Q: The target is UPF0437 protein asl1434 from Nostoc sp., with this sequence: MQVEETSIEEIQTKIKRLNSKAGQMKMDLHDLAEGLPTDYTQLMDVAAATYEIYRQLDELKQELKKLENAK

The starting binder is a nanobody, numbered sequentially along its chain: QVQLQESGGGLVQPGGSLRLSCAASGFPIRYANMSWVRQAPGEGREWVSGITFDGAYIDYADSVKGRFTIARDNVKNTLYLLMDSLKSDDTAVYYCAKVKTVGPRVSGVEYSSWGQGTQVTVSS

A: The structures and effects discussed here are computed predictions rather than measurements, and real binding may differ.

Q: The first mutant is G103W, in the binder's CDR3 loop, where Gly103 only grazes the target's Glu52. Any binding penalty from G103W?

A: None is predicted, and no bonus either, so the parent sequence keeps glycine. The mutant cannot be placed reliably on the target, which leaves it unclear whether the large indole ring touches anything.

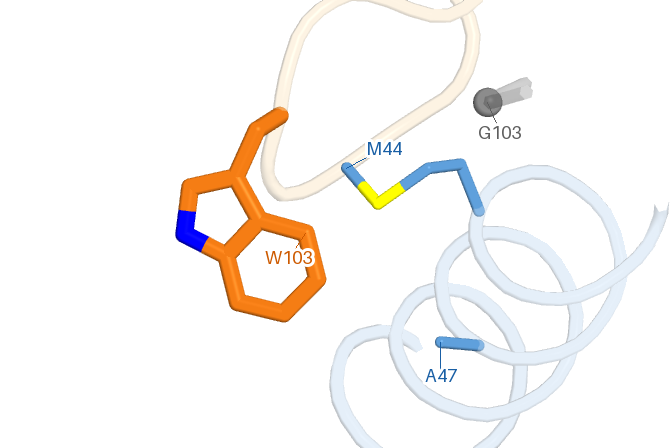
G103W near target Met44 and Ala47, with the old binder laid onto the new pose, the old side chain in gray, the new one in orange and target residues in blue. Only one of the repeated predictions is pictured each time, with dashes for its possible hydrogen bonds; some don't hold up in repeat predictions, and the text doesn't count them.

Q: In CDR2, the binder's Phe53 rests against target Ala49, Glu52 and Ile53. Does F53V make the binder bind better?

A: No, it is predicted to bind worse, and Phe53 stays. The new contacts are uncertain, but a short, branched valine probably cannot cover the stretch of helix that the flat ring does.

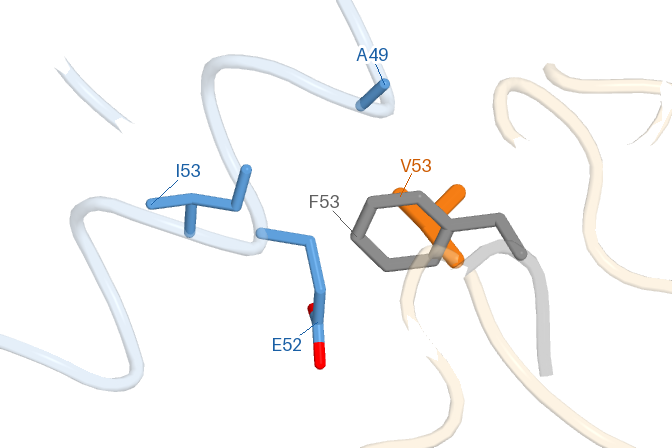
F53V with target Ala49, Glu52 and Ile53.

Q: Back at the binder's Gly103, just within reach of target Glu52, will the target be bound less tightly after G103N?

A: Yes, slightly less tightly in the prediction, so the edit is dropped. No dependable pose emerges to explain the small loss.

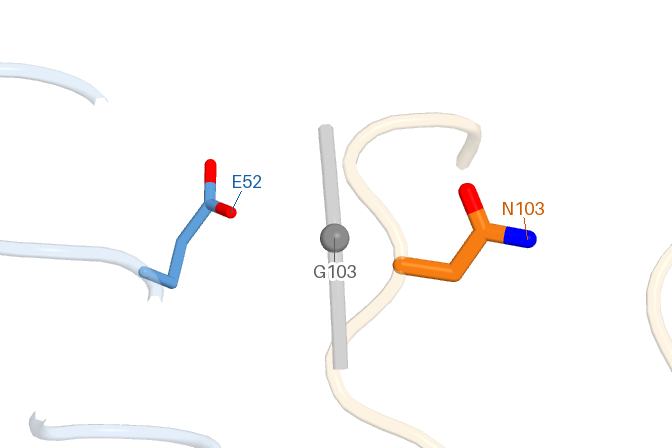
G103N with target Glu52.

Q: F53Y adds a hydroxyl to the binder ring that lies on target Ala49, Glu52 and Ile53. Does that hurt or help binding?

A: It hurts predicted binding, and the parent sequence is unchanged. How this mutant sits is unresolved. The patch may fit phenylalanine closely, leaving little room for a polar group that needs a hydrogen-bond partner.

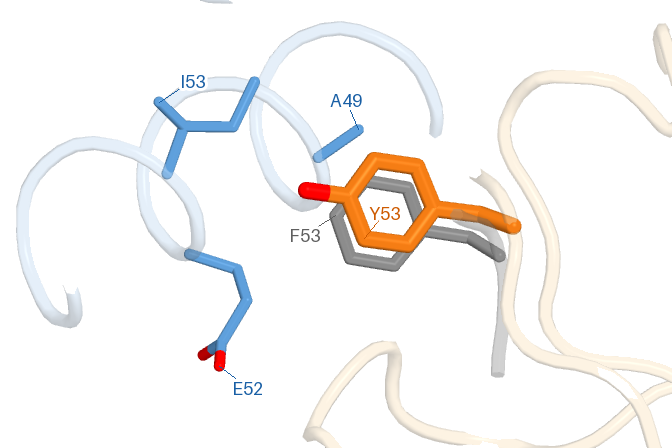
F53Y with target Ala49, Glu52 and Ile53.

Q: G103H puts an imidazole ring where the binder's glycine skims target Glu52. Judge this mutant: does binding drop?

A: No, modelled binding holds steady, and Gly103 is retained. His103 finds no lasting contact, and the binder shifts. Its Thr101 now lies against target Asp45 and Ala48 and hydrogen-bonds to that aspartate, while its Tyr31 loses target Ala49. The gains and the loss may roughly cancel.

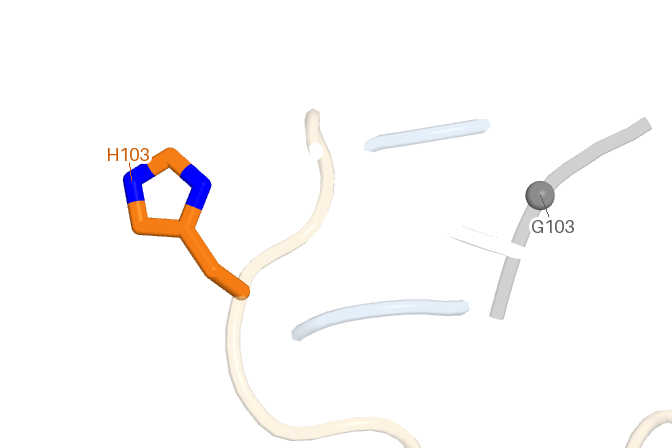
G103H, with the old binder laid onto the new pose and no target residue near enough to draw.

Q: In CDR1, the binder's Tyr31 nestles among target Met25, Asp28, Asp45, Val46 and Ala49, and hydrogen-bonds to that Asp28. Categorise Y31L: affinity-enhancing, affinity-reducing or affinity-neutral.

A: Affinity-neutral, as computed, so tyrosine stays. Leucine may supply enough hydrophobic bulk to stand in for the ring, which would make the hydrogen bond dispensable, but there is no trustworthy pose to confirm it.

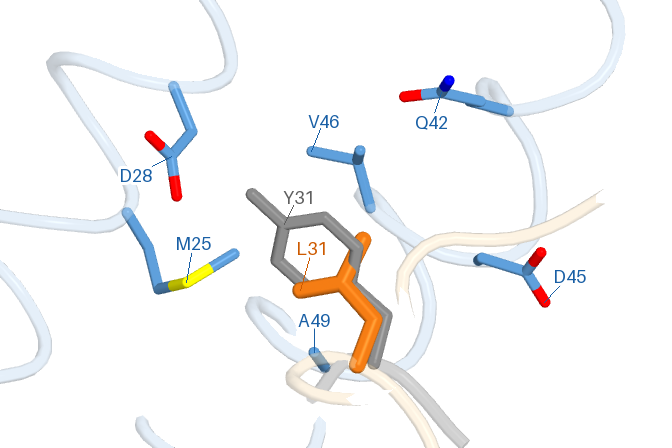
Y31L with target Met25, Asp28, Gln42, Asp45, Val46 and Ala49.

Q: Also in CDR1, the binder's Pro28 leans on target Gln42. Any binding penalty from P28K?

A: None; it's a large predicted bonus, and this mutant becomes the parent sequence. Lys28 leans on the same target Gln42, so the contacts alone don't explain the gain. Removing proline's constraint on the backbone may let the loop settle better, or a longer side chain with a polar end may suit the glutamine.

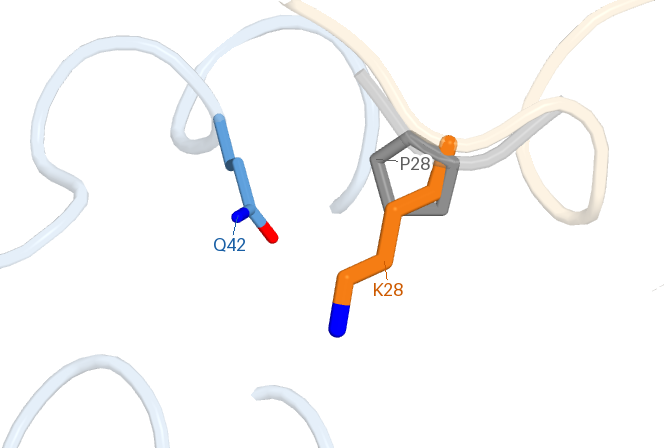
P28K with target Gln42.

Q: The binder's Tyr111, in CDR3, has no persistent contact with the target. Does removing its hydroxyl with Y111F improve binding?

A: No, predicted binding stays about the same, and the edit is not kept. Phe111 doesn't engage the target either. Elsewhere, binder Val102 picks up target Ala49, while binder Phe53 and Val102 both lose target Glu52, apparently with little net effect.

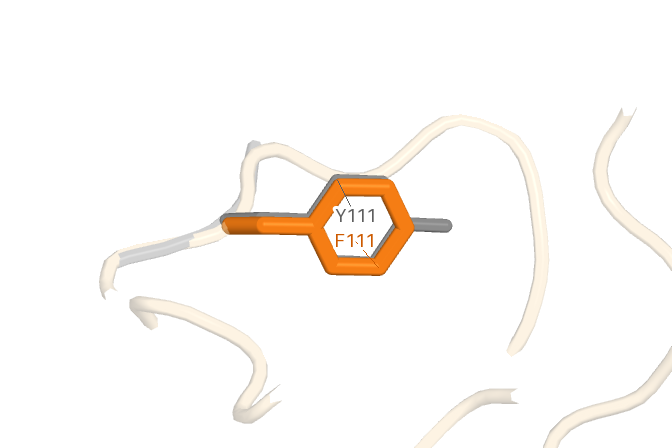
Y111F, with no target residue close enough to show.

Q: The binder's Lys98, in CDR3, forms a salt bridge with target Asp45. Will the target be bound less tightly after K98S?

A: Yes, far less tightly according to the prediction, so Lys98 remains. The mutant has no well-defined position on the target. Serine is short and uncharged, so the likely cause is the loss of a positive charge that can reach the aspartate.

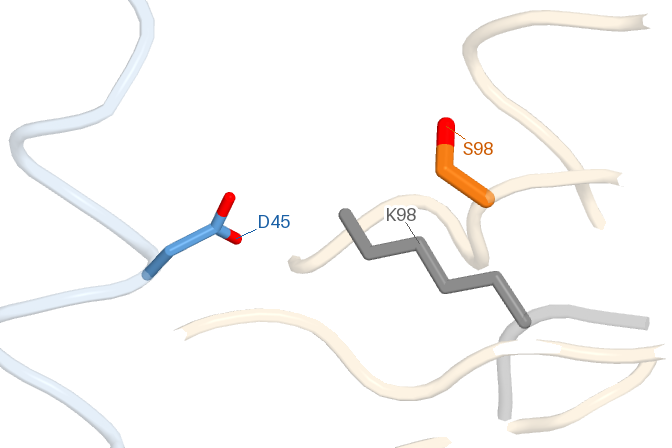
K98S with target Asp45.

Q: F53W enlarges the binder's ring over target Ala49, Glu52 and Ile53. Say whether it hurts or helps binding.

A: It is expected to hurt, and the parent sequence keeps Phe53. Trp53 holds on to target Ala49 and Ile53 but trades Glu52 for Met25. Other packing goes too: binder Tyr31 against target Ala49, binder Asp54 against target Lys21, and binder Val102 against target Glu52. The bigger ring seems to unsettle its neighbours in a site that suits phenylalanine's size and shape.

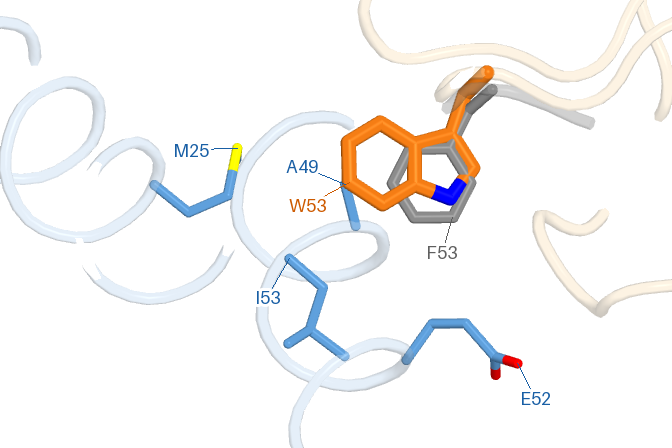
F53W with target Met25, Ala49, Glu52 and Ile53.

Q: Y31M puts a flexible chain in place of the binder's tyrosine among target Met25, Asp28, Asp45, Val46 and Ala49. Judge this mutant: does binding drop?

A: Yes, computed binding drops, and the edit is set aside. Met31 keeps most of those neighbours but lacks the contact with target Ala49 and the hydrogen bond to target Asp28. Binder Gln1 gains packing and a hydrogen bond with target Thr41, and binder Phe53 reaches target Met25, while binder Lys28 and Val102 lose target Gln42 and Glu52, respectively. Since leucine is tolerated without the hydrogen bond, methionine's shape and flexibility are the likelier problem.

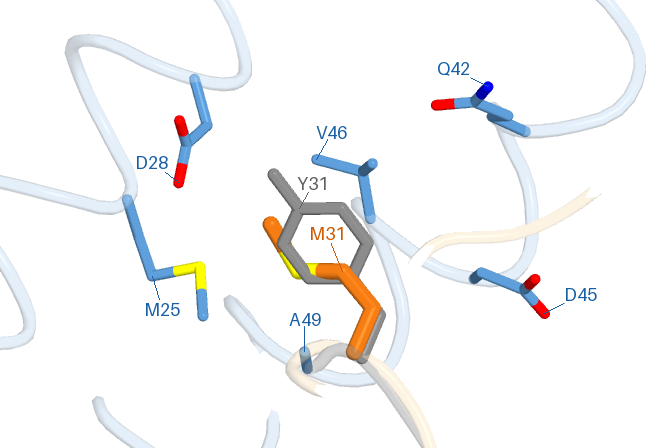
Y31M with target Met25, Asp28, Gln42, Asp45, Val46 and Ala49.

Q: Y31W gives that same binder position, between target Met25 and Asp28 on one hand and Asp45, Val46 and Ala49 on the other, a double ring. Is it affinity-enhancing, affinity-reducing or affinity-neutral?

A: Strongly affinity-reducing in the prediction, so Tyr31 stays. No reliable arrangement is found for the complex. The indole may simply be too wide for the space that tyrosine occupies.

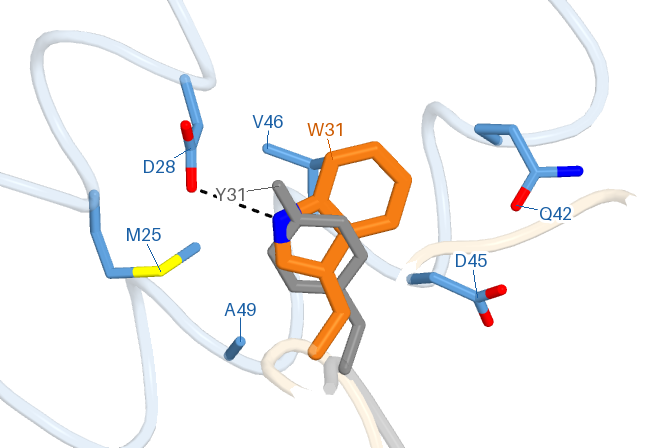
Y31W with target Met25, Asp28, Gln42, Asp45, Val46 and Ala49.

Q: The binder's Lys28 sits against target Gln42, and K28Q takes away its charge. Any binding penalty?

A: None is expected, and no bonus either, so lysine is retained. Gln28 hydrogen-bonds to target Gln42. Binder Val102 takes up contact with target Ala49 as binder Tyr31 loses it, and binder Pro104 settles against target Arg55. This suggests that the earlier gain owes little to charge, and more to replacing proline with a flexible polar residue.

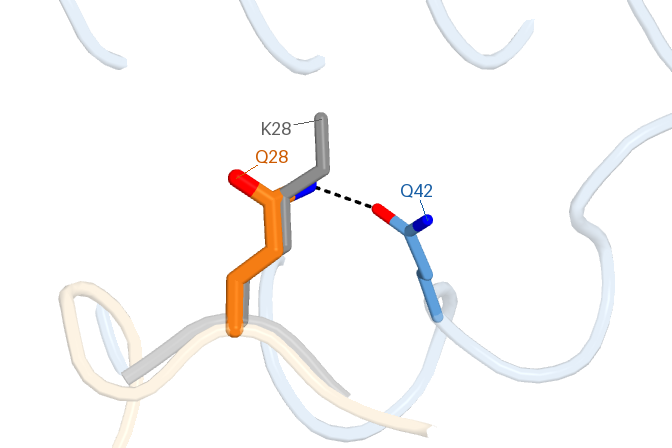
K28Q with target Gln42.

Q: In CDR3, the binder's Pro104 only brushes target Glu52 and Arg55. Does P104H make it bind better?

A: No, predicted binding is probably worse, though that is not certain, and the edit is not adopted. His104 makes a hydrogen bond to target Arg55, but binder Lys28 loses target Gln42 and binder Tyr31 loses target Ala49. The new bond may not repay the packing given up in CDR1.

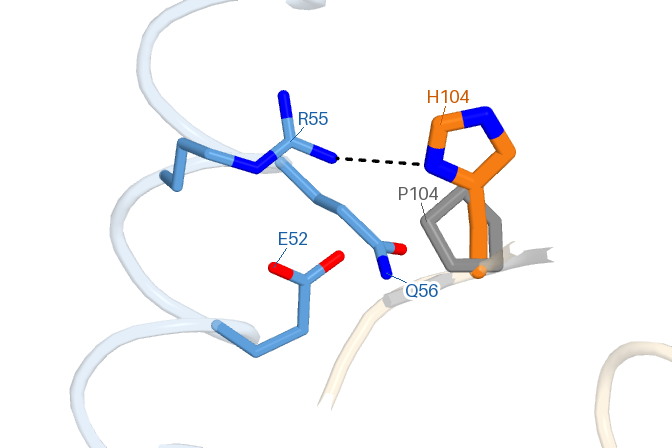
P104H with target Glu52, Arg55 and Gln56.

Q: The binder's Tyr31 touches the target's acidic Asp28 and Asp45, as well as its Met25, Val46 and Ala49. Will the target be bound less tightly after Y31R?

A: Yes, far less tightly as modelled, and the parent sequence keeps tyrosine. The arginine's contacts cannot be assigned with confidence. Despite the nearby acids, the site probably needs a well-fitting hydrophobic body, and burying a charge against methionine, valine and alanine is costly.

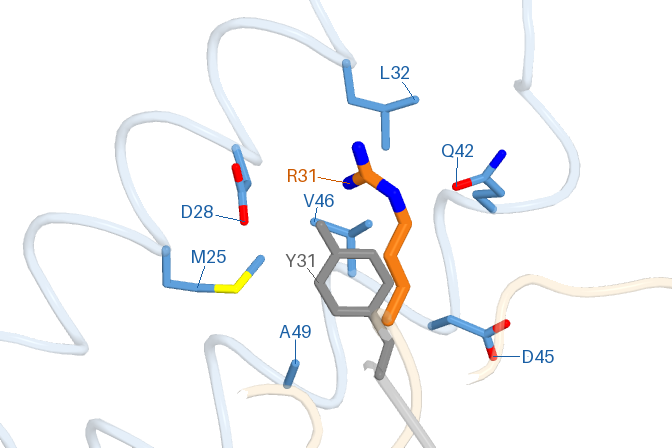
Y31R with target Met25, Asp28, Leu32, Gln42, Asp45, Val46 and Ala49.

Q: P104T replaces the binder proline at the fringe of target Glu52 and Arg55 with a small polar residue. Say whether it hurts or helps.

A: It helps predicted binding slightly, and it joins P28K in the parent sequence. Thr104 rests against target Gln56. A steadier contact in place of the proline's glancing ones may account for the modest gain.

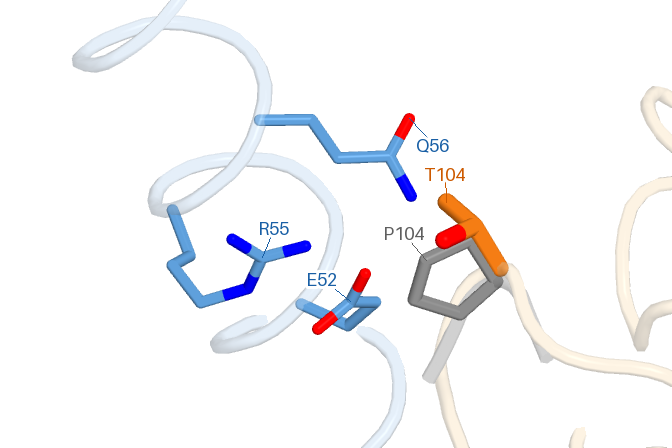
P104T with target Glu52, Arg55 and Gln56.

Q: The binder's Val99, next to Lys98 in CDR3, makes no consistent contact with the target. Judge the V99M mutant: does binding drop?

A: No, computed binding climbs a little, and V99M is carried into the parent sequence. Met99 makes no consistent contact either, so the interface offers no direct explanation. An indirect effect on how the loop is supported is possible.

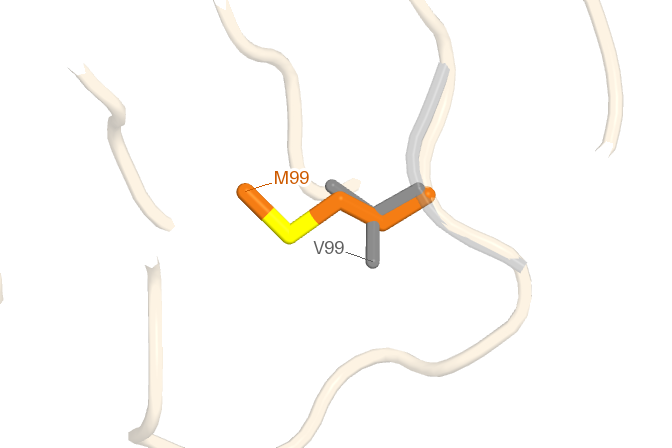
V99M, with no target residue near enough to draw.

Q: The binder's Ile29, in CDR1, also lacks a stable contact with the target. Categorise I29L: affinity-enhancing, affinity-reducing or affinity-neutral.

A: Affinity-neutral by prediction, so Ile29 stays. Leu29 gains no hold on the target, and exchanging hydrophobic side chains of equal size presumably changes the loop very little.

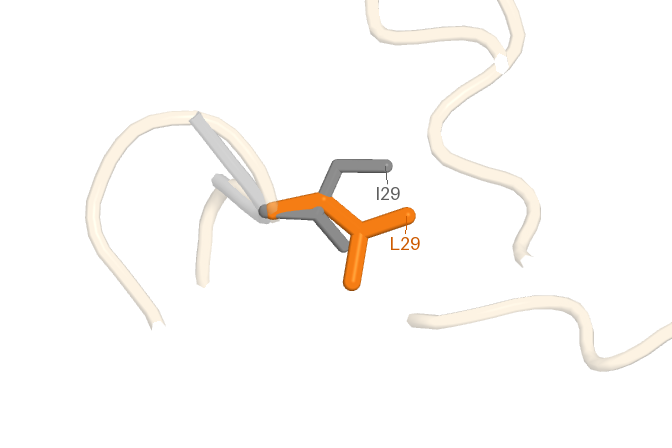
I29L, with no target residue close enough to show.

Q: The binder's Thr104 lies against target Gln56, and T104P restores proline, now with Met99 in the loop. Any binding penalty?

A: Yes, a slight predicted penalty, so Thr104 is kept. Pro104 gives up target Gln56 and again only skims Glu52 and Arg55. That supports a small benefit from threonine whether binder position 99 holds valine or methionine.

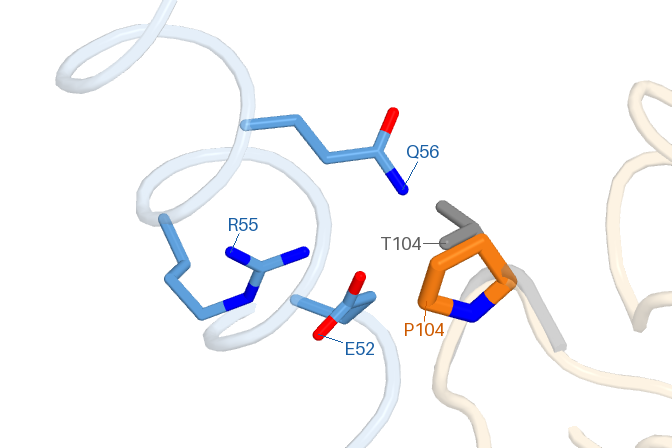
T104P with target Glu52, Arg55 and Gln56.

Q: Which design comes out best overall?

A: P28K+P104T+V99M. It is predicted to bind far better than the starting nanobody, with the largest step coming from P28K, and its modelled interface is moderately confident. Its sequence is: QVQLQESGGGLVQPGGSLRLSCAASGFKIRYANMSWVRQAPGEGREWVSGITFDGAYIDYADSVKGRFTIARDNVKNTLYLLMDSLKSDDTAVYYCAKMKTVGTRVSGVEYSSWGQGTQVTVSS

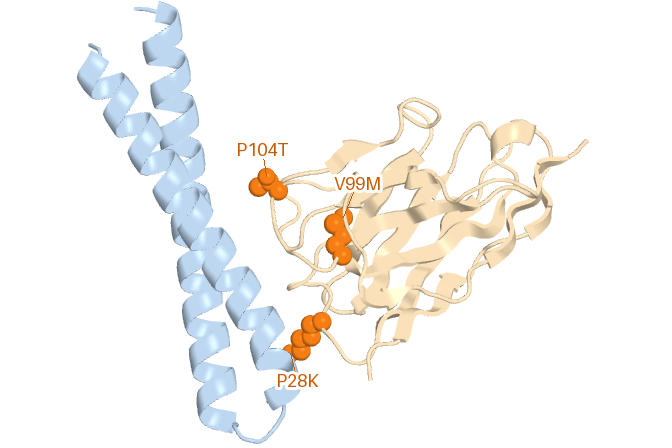
The whole final complex, with the target in pale blue, the binder in pale orange and the side chains changed by P28K+P104T+V99M as orange spheres.

Q: What does this target want from a binder?

A: The predictions favor closely fitted hydrophobic side chains on the target's helices, with charged partners around them. Binder position 53 does best as phenylalanine, over target Ala49, Glu52 and Ile53. Binder Tyr31 covers target Met25, Asp28, Asp45, Val46 and Ala49, and leucine is the only replacement tried that matches it. Binder Val102 extends the packing to target Ala48 and Glu52.

The final model has salt bridges from binder Lys98 to target Asp45, binder Asp54 to target Lys21, and binder Arg30 to target Asp28. Only the first is probed by an edit, and it appears to need its long, positive side chain. The predictions also favor lysine or glutamine over proline at binder position 28, beside target Gln42. More mildly, they favor binder Thr104 against target Gln56, and binder Met99, which has no steady contact of its own.

They argue against valine, tyrosine or tryptophan at binder position 53, methionine and especially tryptophan or arginine at 31, serine at 98, and probably histidine at 104. Nothing tried at binder positions 29, 103 or 111 improves predicted binding, and a new hydrogen bond brings no expected gain in the mutants that lose packing elsewhere.